# Redesigning an antibody against the FtsQ POTRA domain

The target was the POTRA domain of FtsQ, a cell division protein from Corynebacterium glutamicum. The site consisted mostly of helices and loops, mixing acidic side chains with hydrophobic patches and glycines. Every structure and binding outcome here was computed rather than measured.

Target sequence: LKVGNIEVTGATRTDPDQVLEVSGIVEGENLFRVDATAAGQNIVELPWVKSVTVNRALPSTITVELTER

Starting antibody Fv: VH: QVQLLQSGAELVRPGASVTLSCKASGYPFKFSIIHWVKQTPVRGLDWIGAFKVQNGITASNQKVKGRAILTADKSSSTAYMELRSLTSEDSAVYYCTRGPFERRFSVWGTGTTVTVSS VL: DVLMTQTPLSLPVSLGGQASISCRSSQSLDELFLPIWLEWYLQKPGQSPKLLIYKASNRYSGVPDRFSGSGSGTDFTLKISRVETEDLGVYYCFQAMHEPPTFGGGTKLEIK

Predicted complex (target, then binder):
């Protein structure tokens, strides 16, 4: 299974494209090789991000739920 | 706001090299992937390549095979493209642009016109 | 490389009218379990390109709903309703399903 979509929620001050870039997750890569912990650690470094949860939603989606400061 | 500011116009001779710069602001540069796109009136837009700032990984179009060298300087938040062995076919406007992959170019630089003439 | 062919090359339109731009790929952009990575860009005179549509039909943030994209396989369409002067310029389709990613040759939207 491959990553087809990365769905970002909770990004009002944060640019969703920055979330995608920072995450290190690449659309088209193996879904089960995604390092959700590393992605979350990178995303939380963005200025307005308080916390983030990164999950797999089969068959092809990664969800990124963030809470802003 | 996220911006990409590119260096000014270049007039160069055939056989020379030129280095174009693209200064980023308004986002964490270290996580960026910077793409370069060539524009001519005849061929329109051509993707040249990409540079991932965090780890230095590059991808490039085989059409430019070895002549386009992509780099970045994290301390100045600036991406660079060096074009070597220039010919008149390299005369173009060159854009840097930001996208998370090889797509979704949501922020574009201002463009740098390169004119190669003898 | 995947060739992206746009028609027409030039499209005159009346203000307030509708425009339809076609983009055809030399290979199918369909792939099982993946979205179609087909995008549309507008370059207004004297400006850099800007993203309008991604994944064939999704409008990028801030793009008016009078822009709509559709298609699958090898055939894609951008439709523009109620054309305004700020819509004038050159439209490019772009595929990233196959390496290298490639642009179409462009369609110039202009007023009659």

Numbering runs sequentially along each chain. In the starting model, heavy-chain R98 formed salt bridges with target D15, D17 and E21, while side chains from both antibody chains surrounded target E27.

1. The heavy-chain F101Y design was predicted to bind about as well as the start, which remained the running best. Phenylalanine had packed against target V26 and E27. Tyrosine kept only the E27 contact, while heavy-chain R103 gained a hydrogen bond to that residue's backbone, perhaps an even trade.

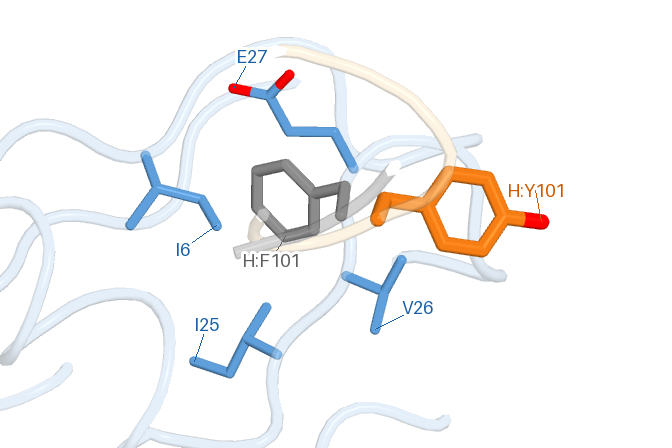
Heavy-chain F101Y, with the old side chain gray, the new one orange, and target I6, I25, V26 and E27 blue. Here and below, any dashes link polar atoms that lie close in one sampled model; the discussion ignores those that don't recur across predictions.

2. For light-chain P35R, modelled binding was weaker than that of the running best. Proline had rested against target G4, whereas the arginine design could not be placed reliably. A long, charged side chain may fit poorly so close to the target's backbone.

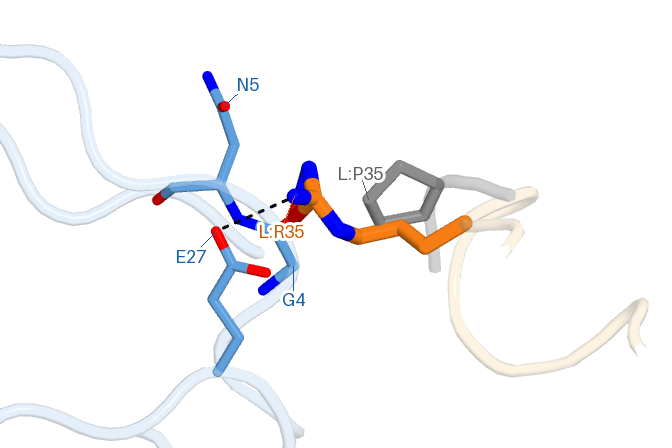
Light-chain P35R beside target G4, N5 and E27.

3. With heavy-chain F101Y, E102S and F105L, the predicted grip was tighter, making this the running best. Tyrosine again packed against target E27, and positions 102 and 105 made no steady contact before or after. Heavy-chain Y27 and K52 gained hydrogen bonds to target E21 and the G24 backbone, respectively, while losses included the salt bridge from heavy-chain R103 to target E27. Since F101Y alone was neutral, the other replacements probably contributed, perhaps by reshaping the loop.

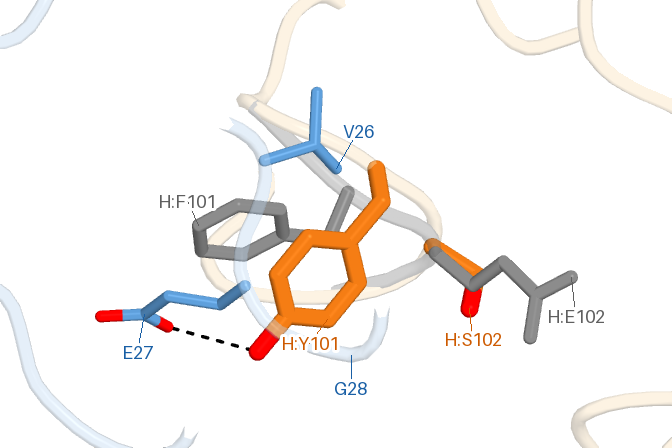
Heavy-chain F101Y and E102S near target V26, E27 and G28, with the old binder laid onto the new pose.

4. Light-chain W37V sharply decreased predicted affinity. Tryptophan had covered target G4, E27 and G28, and the valine design gave no dependable pose. Glycines leave backbone accessible to a flat ring, and valine was probably too small to span that surface.

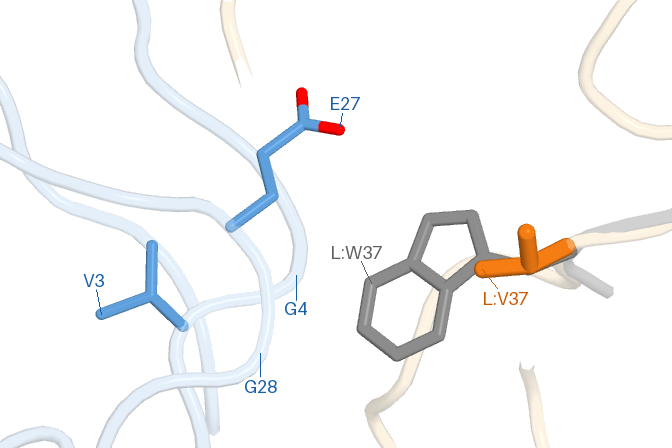
Light-chain W37V laid onto the earlier pose, near target V3, G4, E27 and G28.

5. Heavy-chain Y27R and R103H with light-chain P35Y greatly underperformed the running best in the predictions. The original residues had contacted target E21, the E27 backbone and G4, respectively. The new arrangement was uncertain, and no single replacement could be blamed.

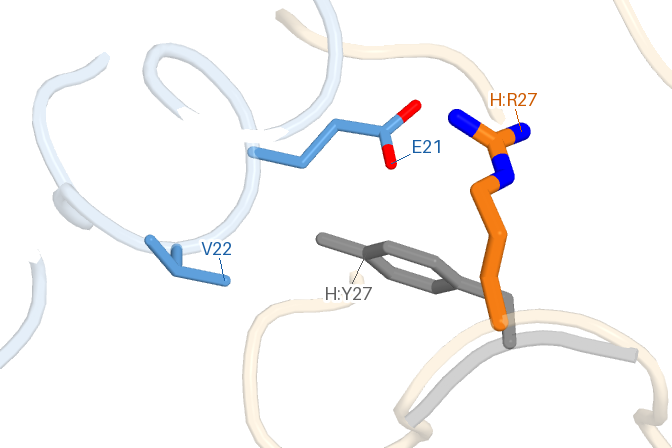
Heavy-chain Y27R laid onto the earlier pose, near target E21 and V22.

6. Heavy-chain K52R was predicted to be a neutral change and was not kept. Arginine reproduced lysine's hydrogen bond to the target G24 backbone, suggesting that either long, positive donor could serve.

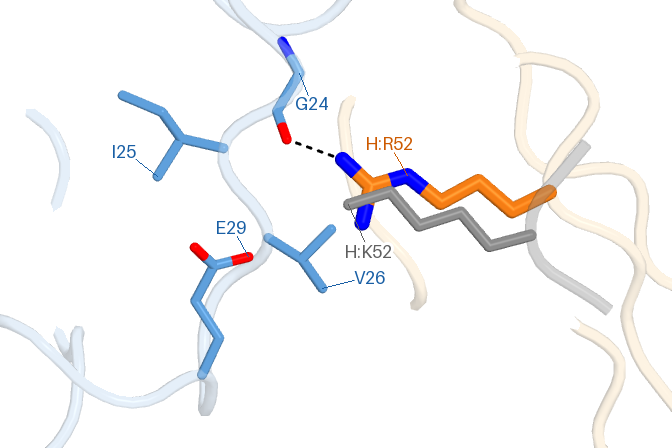
Heavy-chain K52R beside target G24, I25, V26 and E29.

7. The heavy-chain Y101H design was a stronger predicted binder and became the running best. Tyrosine had packed only against target E27. Histidine kept that contact, added a hydrogen bond to it and reached target I6 and L20, so the smaller polar ring apparently suited this mixed surface. Elsewhere, heavy-chain P28 met target V22, and light-chain Y60 hydrogen-bonded to target D17.

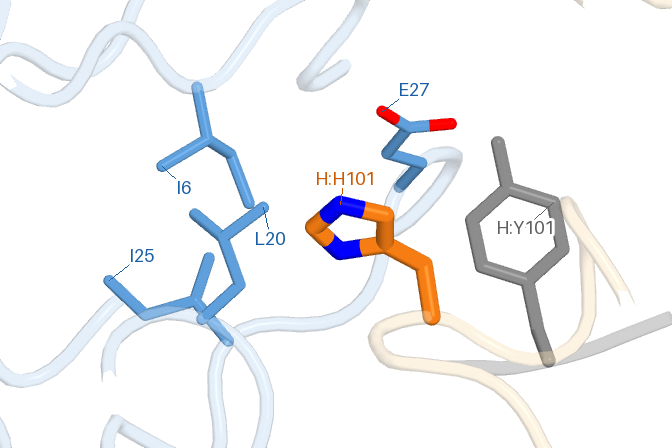
Heavy-chain Y101H near target I6, L20, I25 and E27, with the old binder laid onto the new pose.

8. When heavy-chain K52R was tried in this new background, computed binding was on par with the running best, which stayed unchanged. Lysine had only grazed target G24 and V26, while arginine bonded to the G24 backbone and formed a salt bridge with target E29. Losing the bridge between light-chain E31 and target K2 may have offset those gains.

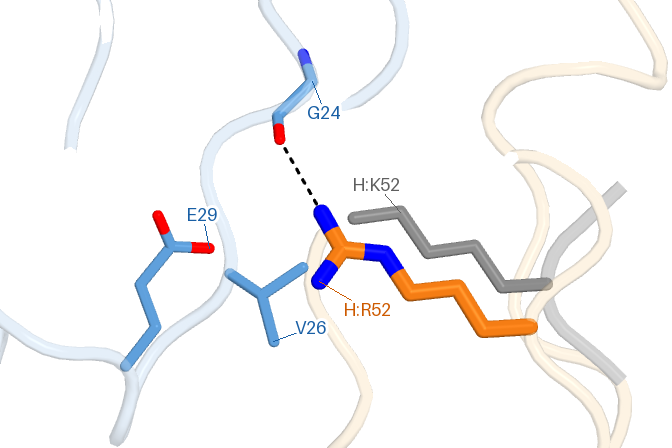
Heavy-chain K52R beside target G24, V26 and E29.

9. With heavy-chain Y27F and S102G plus light-chain K55S, the modelled grip was looser. Heavy-chain contacts with target E21 and V26 faded. Serine also lost lysine's hydrogen bonds to target G4 and N5 and its salt bridge with E27, although heavy-chain R103 gained a bridge there. The lysine was a plausible cause, but was not replaced alone.

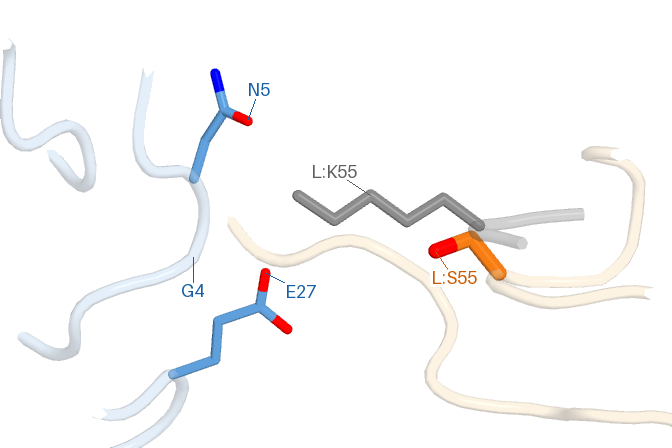
Light-chain K55S beside target G4, N5 and E27.

10. Light-chain W37F decreased predicted affinity. Phenylalanine still lay against target E27 but could not hydrogen-bond to it, and packing against target G4 and G28 disappeared. Together with the valine result, this suggested that both tryptophan's breadth and its ring NH mattered.

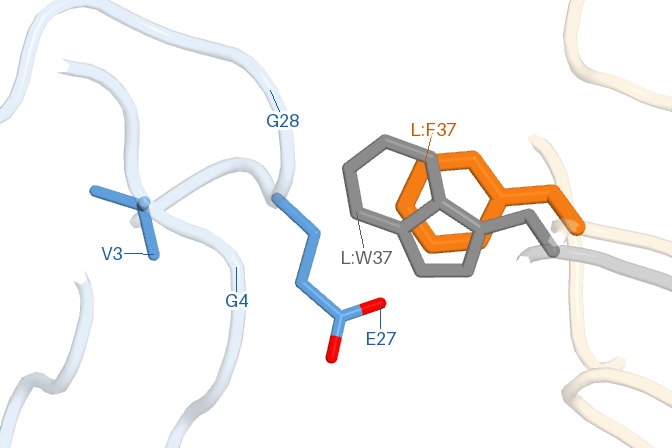
Light-chain W37F beside target V3, G4, E27 and G28.

11. Heavy-chain Y27L and K52L with light-chain K55H were computed to underperform the running best. The leucines gave up packing against target E21 and glancing contacts with G24 and V26. Histidine merely brushed target N5, losing lysine's hydrogen bonds and its salt bridge with target E27. As in design 9, heavy-chain Y27 and light-chain K55 changed together, so their contributions could not be separated.

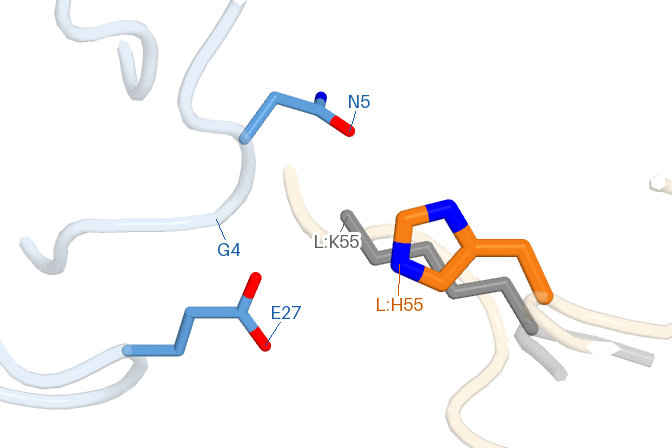
Light-chain K55H beside target G4, N5 and E27.

12. Light-chain P35S was predicted to give a far worse binder. Serine exchanged proline's packing against target G4 for a hydrogen bond to target E27, while heavy-chain contacts rearranged, losing some packing against target E21, V22 and V26. Since arginine also hurt here, proline's compact, rigid ring may have held the loop in a useful shape.

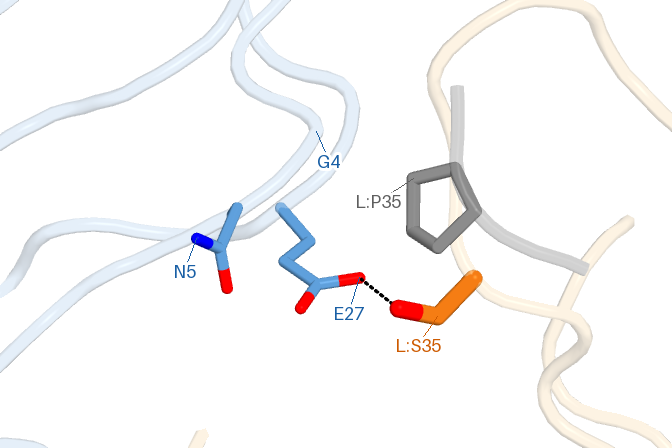
Light-chain P35S beside target G4, N5 and E27.

13. The heavy-chain P100D design was a stronger predicted binder and became the running best. Proline had packed against target D17 and L20, whereas aspartate sat near the like-charged target E21, which did not explain the gain. The benefit may have been indirect. Heavy-chain H101 traded its earlier contacts with target E27 for a backbone-to-backbone hydrogen bond there and a hydrogen bond to target D17, while heavy-chain K52 gained a salt bridge with target E29.

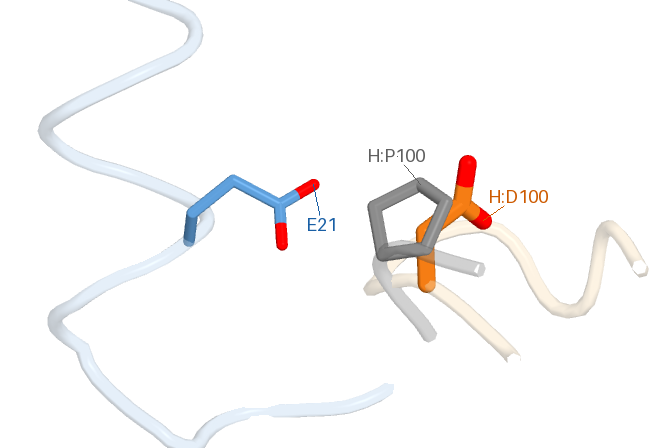
Heavy-chain P100D near target E21, with the old binder laid onto the new pose.

14. For heavy-chain R103P, modelled binding was weaker than that of the running best. Proline preserved packing against target E27 but lost the hydrogen bond to its backbone. Proline cannot donate such a bond and may also have constrained the loop unfavorably.

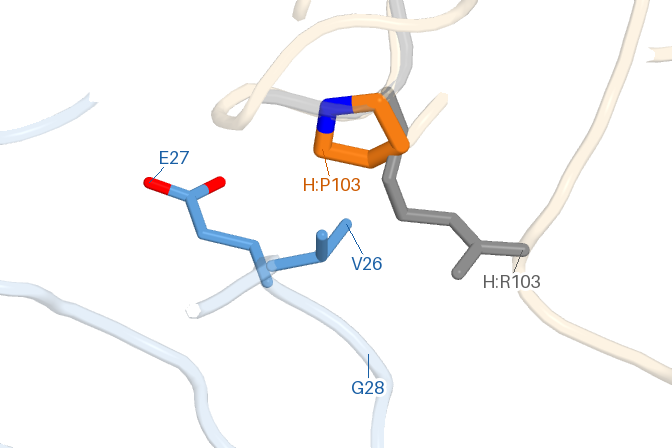
Heavy-chain R103P beside target V26, E27 and G28.

15. With light-chain L34F, the predicted grip was much looser. Leucine had packed against target K2, while phenylalanine also reached target V3, G4 and S60. The added contacts did not explain the drop, though the larger ring may have crowded the site.

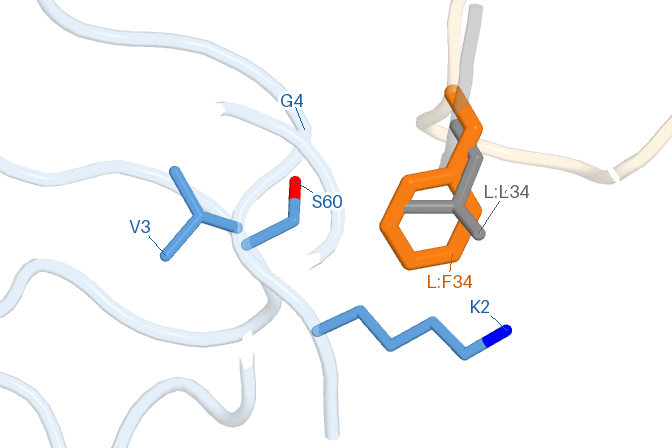
Light-chain L34F beside target K2, V3, G4 and S60.

Design 13 was the overall best, predicted to bind far better than the start. It carried heavy-chain P100D, F101H, E102S and F105L, all in CDR-H3, the third heavy-chain binding loop.

Final sequence: VH: QVQLLQSGAELVRPGASVTLSCKASGYPFKFSIIHWVKQTPVRGLDWIGAFKVQNGITASNQKVKGRAILTADKSSSTAYMELRSLTSEDSAVYYCTRGDHSRRLSVWGTGTTVTVSS VL: DVLMTQTPLSLPVSLGGQASISCRSSQSLDELFLPIWLEWYLQKPGQSPKLLIYKASNRYSGVPDRFSGSGSGTDFTLKISRVETEDLGVYYCFQAMHEPPTFGGGTKLEIK

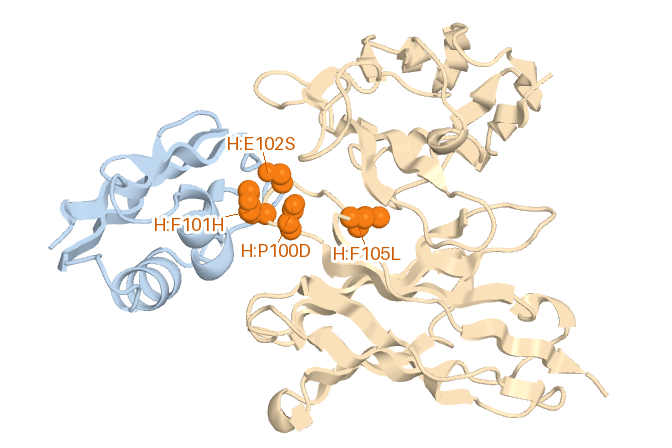
The final complex, with the target pale blue, the binder pale orange and the changed side chains as orange spheres.

The predictions favor surrounding target E27 with complementary partners: a broad, hydrogen-bonding ring at light-chain W37, a positive charge at light-chain K55 and a donor at heavy-chain R103. They prefer histidine to larger rings at heavy-chain 101, beside target D17, L20 and E21, with aspartate at 100 and the S102/L105 pair in the same loop. Heavy-chain Y27 and R98 engage target E21, heavy-chain F31 and I33 cover target V22 and V26, and heavy-chain 52 accepts lysine or arginine. The predictions argue against shrinking light-chain W37, replacing light-chain P35, enlarging light-chain L34 to phenylalanine or putting proline at heavy-chain 103, even when new contacts appear.